# A helical minibinder against the invasion protein IalB

The target is the invasion protein IalB from Roseomonas, or possibly one domain of it.

Target sequence: MSGERSSRWRIAAVLLSCVPALLAPGGKAAADTAWTRRAGAWSVSLYLGERGDAWCGWTTMWTDATGGLGRSLSLQMRGAEAILFLFLEGAGTNALSPRSELALSIDGLREVALADLVRSLPNGFLMARGVLAADAGERVRLVARLAAASSIELTMPGGGTWPIPATGLAQTAPALGRCLAEMEAPGPPR

The binder has 64 residues and three helices.

Starting design: DDDRLKALLDGLLDITDSEFRNFVEEHLINWVEKHGSEKGRELLEAYRRRKRRRDDDDDDDDDE

Modelled complex:
Amino acid sequence: MSGERSSRWRIAAVLLSCVPALLAPGGKAAADTAWTRRAGAWSVSLYLGERGDAWCGWTTMWTDATGGLGRSLSLQMRGAEAILFLFLEGAGTNALSPRSELALSIDGLREVALADLVRSLPNGFLMARGVLAADAGERVRLVARLAAASSIELTMPGGGTWPIPATGLAQTAPALGRCLAEMEAPGPPR
Amino acid sequence: DDDRLKALLDGLLDITDSEFRNFVEEHLINWVEKHGSEKGRELLEAYRRRKRRRDDDDDDDDDE
Repeated sequence: MSGERSSRWRIAAVLLSCVPALLAPGGKAAADTAWTRRAGAWSVSLYLGERGDAWCGWTTMWTDATGGLGRSLSLQMRGAEAILFLFLEGAGTNALSPRSELALSIDGLREVALADLVRSLPNGFLMARGVLAADAGERVRLVARLAAASSIELTMPGGGTWPIPATGLAQTAPALGRCLAEMEAPGPPR
Repeated sequence: DDDRLKALLDGLLDITDSEFRNFVEEHLINWVEKHGSEKGRELLEAYRRRKRRRDDDDDDDDDE
């Protein structure tokens, strides 16, 4: 695999901020990240793939124990879809398997994704994903609900209920709108 | 936590879905930058070298 195309897409976020430890300027948190905007517990990133494709991530990371590596949830948006990605400390090897329900309750209303990839990792970590919005209409509605959300919970078979931070969703939603527009804009291959 | 970080990083090298791997990498990078030890930063740097070396081995005949 040629690494040069990946290097060519490495965009250092142009942040002249003198706040060094407080912000991770749209740097190299993930390969080929074009920019990141953060507010509260959430962030929006535009990612650039090796084939010149682009996608958006709306991501939160949290901990409930000071000694842990934590948890994250991301909605990865490519094409017309929104795919729920989970990385969860403490989820273990509970009865989660492909086709298990990943339920995101947003202000009491459930959105369900069927897991289509599940990986158990050492020390009680779980990686899982599933499609939460399968088309543009579903995605617009999902984004609007999240942007207005006060309470979010994740529920999985055998895994209990996980409160998800909601602070920053409203504030990052405009950046997500810009990211989706940039992701969908026609342009020469990069 | 350093041992757990290493085990996770080693496991990521085996993940073939790049978007999924990228998502978890981003989490661990942010964790190390915010909460990690000097050992955690060393582990992350070593992971990046192993990932880069693996990618370079796959690209060693660069289309010639």

The site is a surface of β-strands bordered by loops. The target's strands present aromatic and aliphatic side chains, including Tyr47, Trp55, Phe85, Phe87 and Met127, alongside polar serines and the basic Arg78, Arg119 and Arg129. The binder meets this surface through helix 2 and part of helix 1.

Every structure and outcome described here comes from computation rather than measurement. Each step is compared with the reference, the best design up to that point.

## 1. R4E in helix 1

The binder's Arg4 forms a salt bridge with the target's Glu89, hydrogen-bonds to the backbone of Asn123 and lies against Asn123 and Phe125. R4E reverses its charge.

The variant is predicted to bind far less avidly than the reference and is set aside. It cannot be placed reliably on the target. Losing the salt bridge and bringing an acid near Glu89 may be more than this particular interface can absorb.

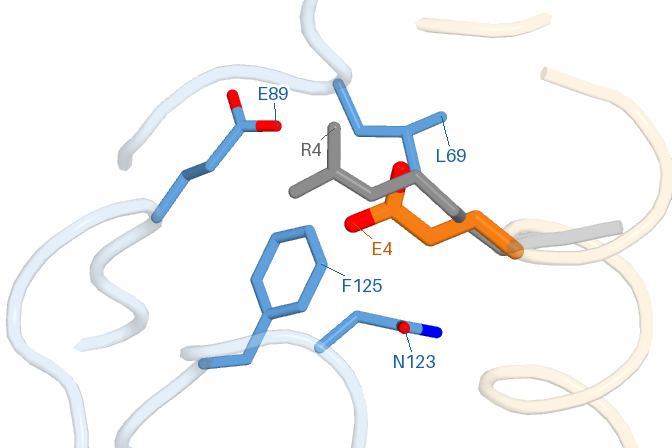
R4E, laid onto the earlier design's pose, is shown with target Leu69, Glu89, Asn123 and Phe125 (old side chain gray, new one orange, target residues blue). The close-ups each come from a single predicted structure, whose polar contacts are dashed; the description keeps to bonds found in a majority of the models.

## 2. F20E in helix 2

The binder's Phe20 rests against the target's Phe85, Leu117, Met127 and Ala128. F20E exchanges the ring for a carboxylate.

The binder is predicted to outperform the reference, and F20E is carried forward. Glu20 keeps contact with Leu117 and Met127 and forms a salt bridge to the target's Arg119. The pose shifts: binder Asn22 reaches target Tyr47 and Trp55, and binder Phe23 reaches Met127, while binder Asp17 loses its pairing with Arg129. Glutamate probably suits this border between nonpolar and basic surface because its methylenes serve one side and its charge the other.

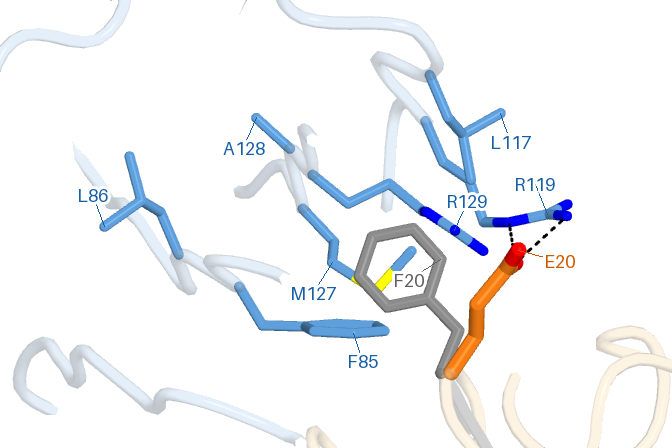
F20E is shown with target Phe85, Leu117, Arg119, Met127 and Arg129.

## 3. E19S in helix 2

The binder's Glu19 lies against the target's Trp55 and forms a salt bridge with Arg78. E19S shortens and neutralizes it.

The substitution is expected to make binding inferior to that of the reference, and it is dropped. Ser19 still touches Trp55 but appears too short to offer Arg78 a polar partner.

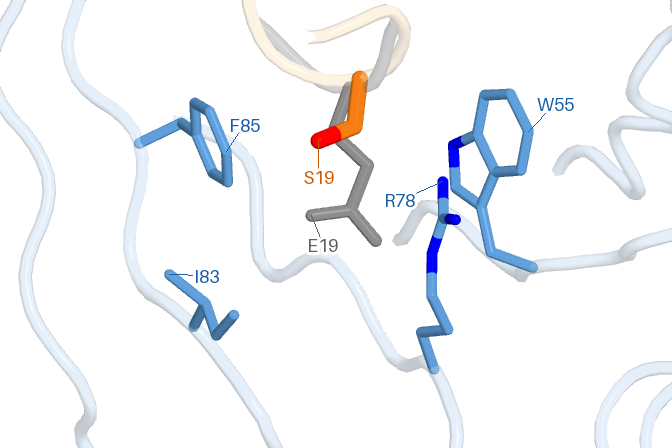
E19S is shown with target Trp55, Arg78, Ile83 and Phe85.

## 4. F23W in helix 2

The binder's Phe23 sits among the target's Ser72, Ser74, Phe85, Leu86, Phe87 and Met127. F23W enlarges the ring.

In the prediction, the variant performs far worse than the reference, so phenylalanine stays. Trp23 retains these neighbours except Met127, and binder Asn22 loses touch with target Trp55. The indole may fit this space poorly, although such modest contact changes do not explain the size of the drop.

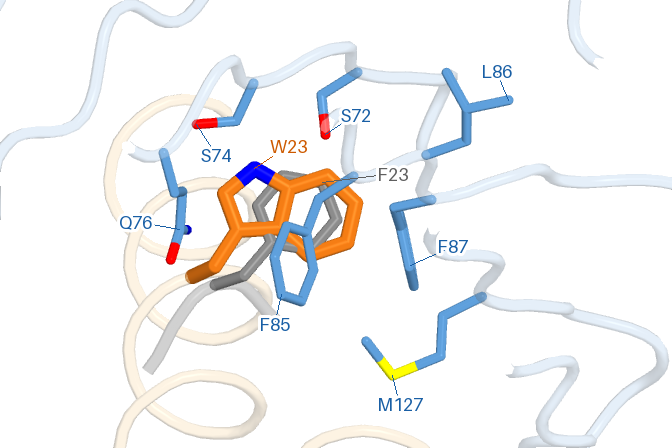
F23W is shown with target Ser72, Ser74, Phe85, Leu86, Phe87 and Met127.

## 5. E26P and I29T in helix 2

The binder's Glu26 hydrogen-bonds to the target's Ser45 and Tyr47, while its Ile29 only grazes target Lys28. E26P and I29T are made together.

Judged against the reference, the pair confers greatly diminished predicted binding and is discarded. No dependable binding arrangement emerges. Proline cannot make the glutamate's hydrogen bonds and tends to disrupt a helix, but threonine also favors helices only weakly, and their effects cannot be separated.

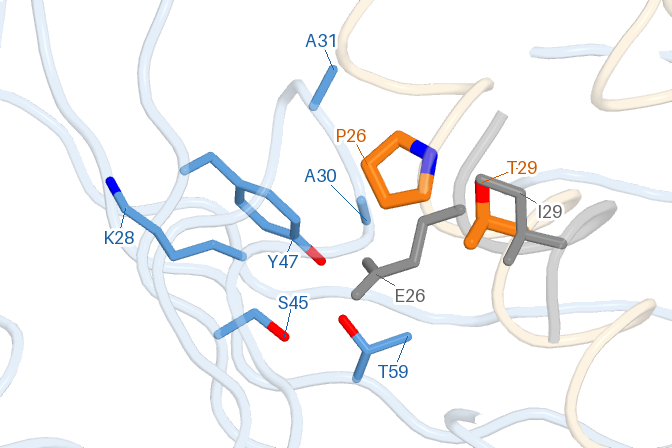
E26P and I29T are shown with target Lys28, Ser45, Tyr47 and Thr59.

## 6. N22G and E25D in helix 2

The binder's Asn22 contacts the target's Tyr47 and Trp55, and its Glu25 hydrogen-bonds to the backbone of target Ala31. N22G and E25D shorten both.

The variant is expected to bind far less avidly than the reference and is not kept. Neither new residue holds a lasting contact, and the pose shifts, with binder Phe23 leaving target Met127. Lost reach and a less stable helix could both contribute, through either substitution.

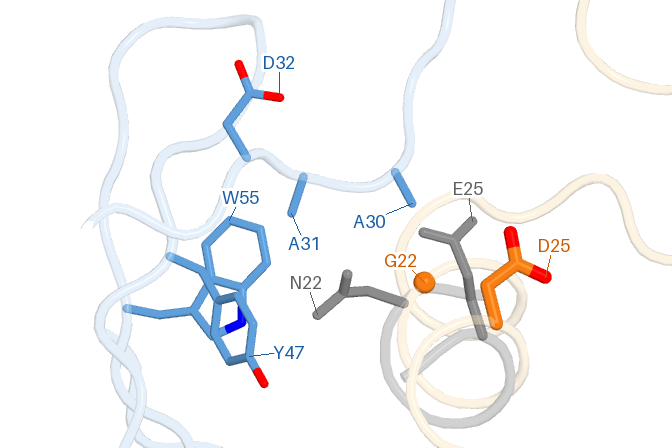
N22G and E25D are shown with target Ala31, Asp32, Tyr47 and Trp55.

## 7. D62E in the C-terminal tail

The binder's Asp62 has no persistent partner on the target. D62E lengthens it by a methylene.

The binder is computed to perform like the reference, which stays in place. Glu62 is equally unengaged, as might be expected of a conservative change away from the interface.

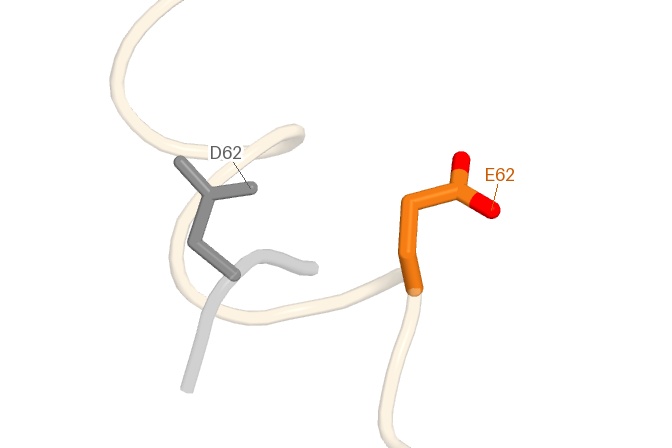
D62E is shown with the old binder laid onto the new pose and no target residue close enough to draw.

## 8. E33S in helix 2 and D55N in helix 3

The binder's Glu33 brushes the target's Lys28, and its Asp55 lies near the like-charged target Glu50. E33S and D55N remove both charges.

Together they leave predicted binding on par with the reference and are not adopted. Ser33 makes no regular contact, while Asn55 touches target Gly27. Any relief of repulsion seems either small or offset by the other change.

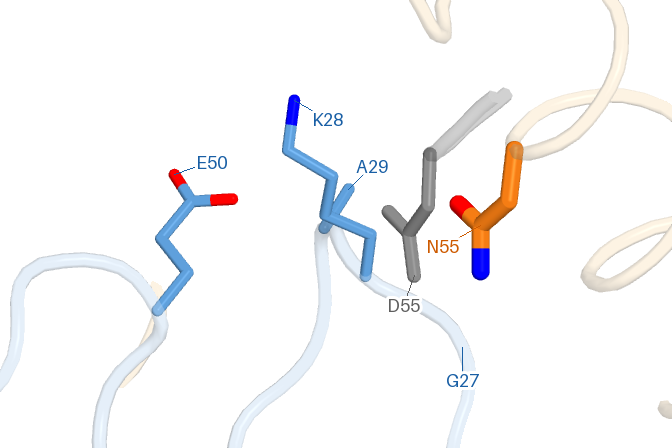
D55N is shown with target Gly27, Lys28, Ala29 and Glu50.

## 9. E19Q in helix 2

The binder's Glu19 still touches the target's Trp55 and pairs with Arg78. E19Q removes the charge while keeping the length.

The modelled variant performs better than the reference and replaces it. Gln19 hydrogen-bonds to Arg78, stays against Trp55 and adds contact with target Phe85. Taken with the serine result, this suggests that reach matters more than charge here. A neutral amide may also be easier to bury beside aromatic rings.

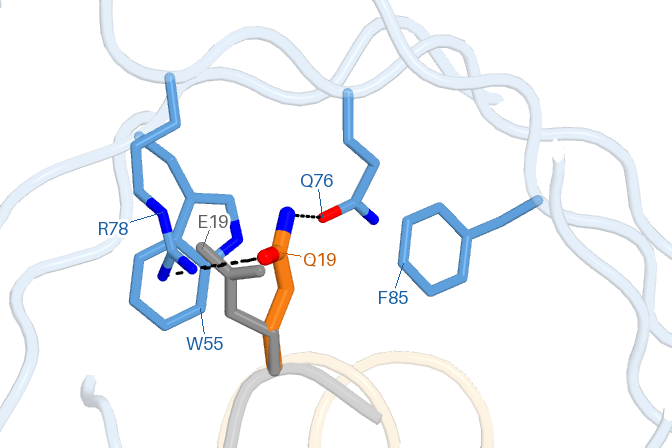
E19Q is shown with target Trp55, Gln76, Arg78 and Phe85, the old binder laid onto the new pose.

## 10. N22L in helix 2 and R53A in helix 3

The binder's Asn22 now touches the target's Ala31, Tyr47 and Trp55, whereas its Arg53 has no consistent partner. N22L and R53A make both positions nonpolar.

Relative to the reference, the pair confers improved predicted binding, and both substitutions are carried forward. Leu22 keeps the asparagine's neighbours and adds target Asp32, while Ala53 remains unengaged. Binder Glu26 hydrogen-bonds to target Ser45 and binder Lys51 to the Ala31 backbone, although binder Glu25 approaches the like-charged Asp32. Leucine plausibly suits the aromatic surface and the helix, but neither substitution is tested alone.

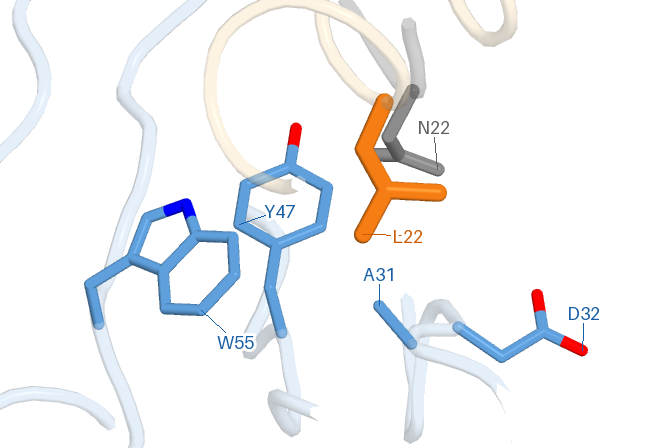
N22L is shown with target Ala31, Asp32, Tyr47 and Trp55.

## 11. D1S at the N-terminus

The binder's Asp1 makes only glancing contact with the target's Gly68 and Leu69. D1S removes its carboxylate.

The variant is predicted to bind about as well as the reference, which is retained. Ser1 merely skims Leu69, so this terminal side chain probably contributes little.

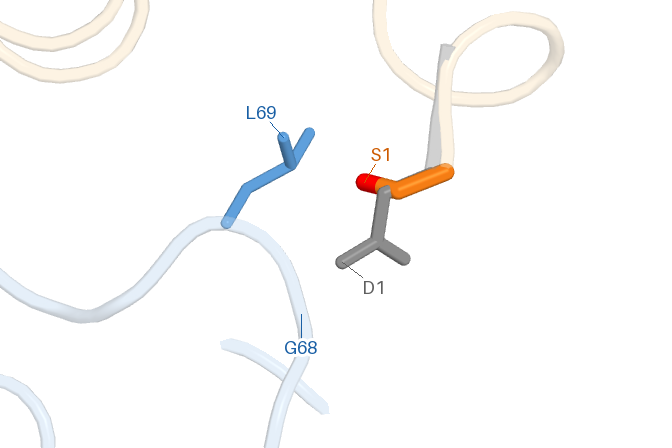
D1S is shown with target Gly68 and Leu69.

## 12. L22A and E26Q in helix 2

The binder's Leu22 contacts the target's Ala31, Asp32, Tyr47 and Trp55, and its Glu26 hydrogen-bonds to Ser45 and Tyr47. L22A and E26Q are introduced together.

The binder is predicted to underperform the reference, and the pair is dropped. Ala22 scarcely reaches Trp55, and Gln26 trades its former partners for a hydrogen bond to target Thr33. Both positions release Tyr47, which may account for the decline, though their shares are unknown.

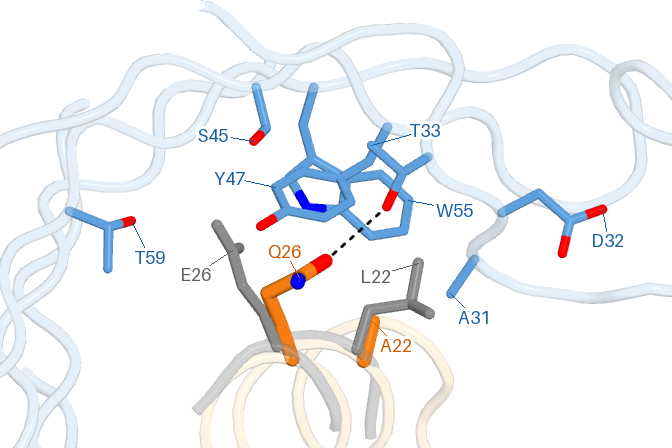
L22A and E26Q are shown with target Thr33, Ser45, Tyr47 and Trp55.

## 13. R4E in helix 1

In the present reference, the binder's Arg4 pairs with the target's Glu89 and lies against Asn123 and Phe125. R4E again reverses its charge.

This time predicted binding is on par with the reference, which remains unchanged. Glu4 loses the salt bridge but touches target Leu69, Asn123 and Phe125, and binder Gln19 gains a hydrogen bond to target Gln76. The substitutions adopted since step 1 may anchor helix 2 well enough to make the bridge dispensable.

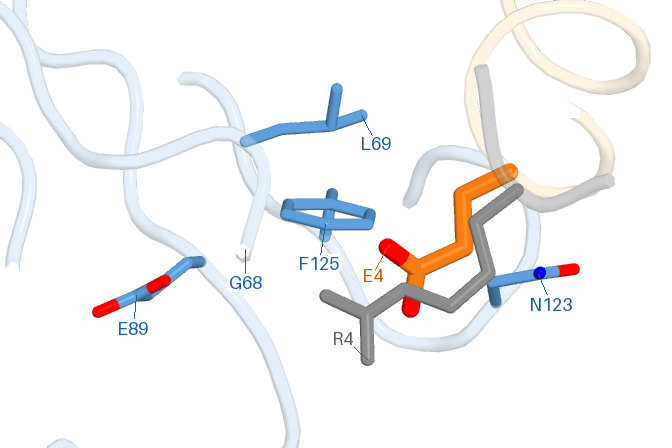
R4E is shown with target Leu69, Glu89, Asn123 and Phe125.

## 14. W31A in helix 2

The binder's Trp31 hydrogen-bonds to the backbone of the target's Gly68 and leans against Leu69. W31A removes the indole.

In the model, the variant performs on par with the reference and is not adopted. The alanine makes only faint contact with target Met61 and Leu69. Despite its size, the tryptophan apparently adds little at this peripheral loop.

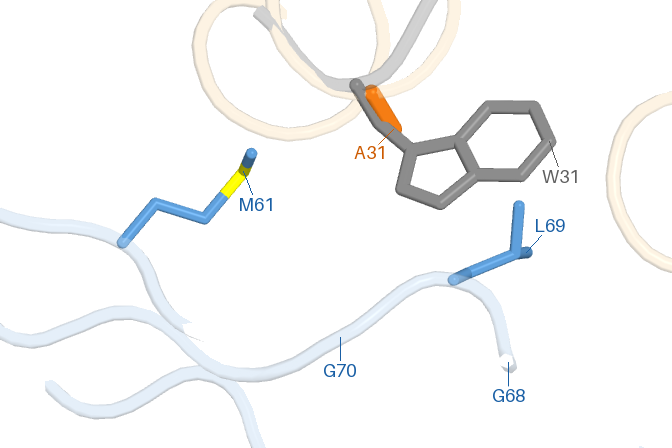
W31A is shown with target Met61, Gly68, Leu69 and Gly70.

## 15. H27E in helix 2

The binder's His27 nestles among the target's Met61, Gly70, Arg71, Ser72 and Phe87, hydrogen-bonding to Ser72 and the Leu69 backbone. H27E replaces the ring with an acid.

Compared with the reference, the substitution confers diminished predicted binding, so histidine stays. Glu27 hydrogen-bonds to Ser72 and the Gly70 backbone and still touches Phe87, but loses Met61, Leu69 and Arg71. The imidazole probably fills this spot better, without the cost of burying a charge.

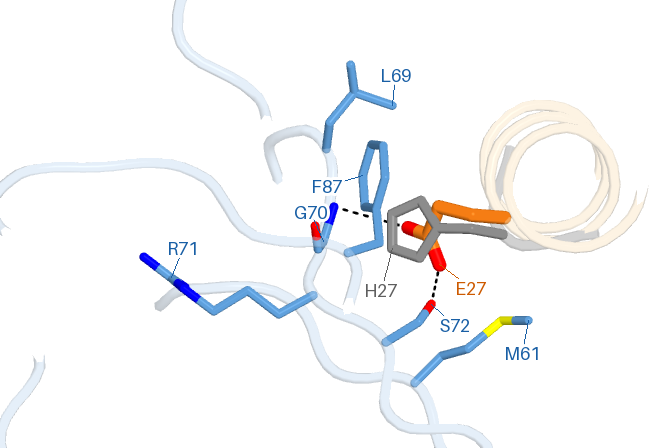
H27E is shown with target Met61, Leu69, Gly70, Arg71, Ser72 and Phe87.

## The resulting design

The best design is that of step 10, carrying E19Q, F20E, N22L and R53A. It is predicted to bind far better than the starting design, with a confidently modelled interface.

Final design: DDDRLKALLDGLLDITDSQERLFVEEHLINWVEKHGSEKGRELLEAYRRRKRARDDDDDDDDDE

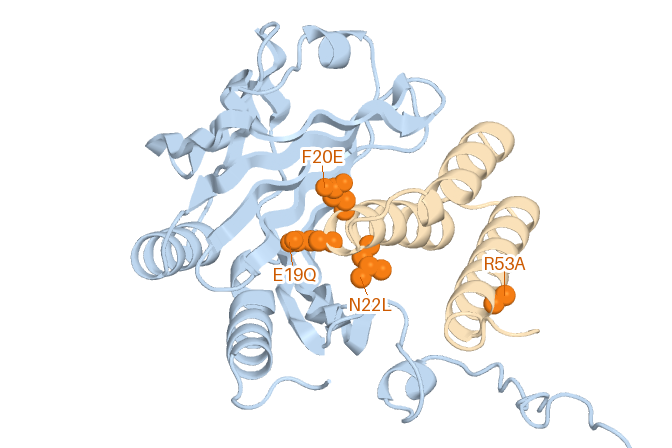
The final complex is shown with the target pale blue, the binder pale orange and the side chains that differ from the start as orange spheres.

## What the target asks of a binder

The predictions favor an interface carried by binder helix 2. At position 23 they favor phenylalanine against the target's Phe85, Phe87 and Met127, and at 27 histidine beside Met61 and Ser72. Position 19 suits a long, neutral polar side chain that reaches Arg78, and position 20 a glutamate, which pairs with Arg119 and Arg129 in the final model. Leucine at 22 and glutamate at 26 appear to suit the surface around Tyr47, though that evidence comes from paired substitutions.

Binder positions 1, 31, 33, 55 and 62 tolerate the changes tried. Arginine at 4 matters in the starting design but appears replaceable in the final one. The predictions argue against tryptophan at 23, serine at 19 and glutamate at 27, and, less specifically, against combinations that shorten the side chain at 22 or put glycine or proline into helix 2.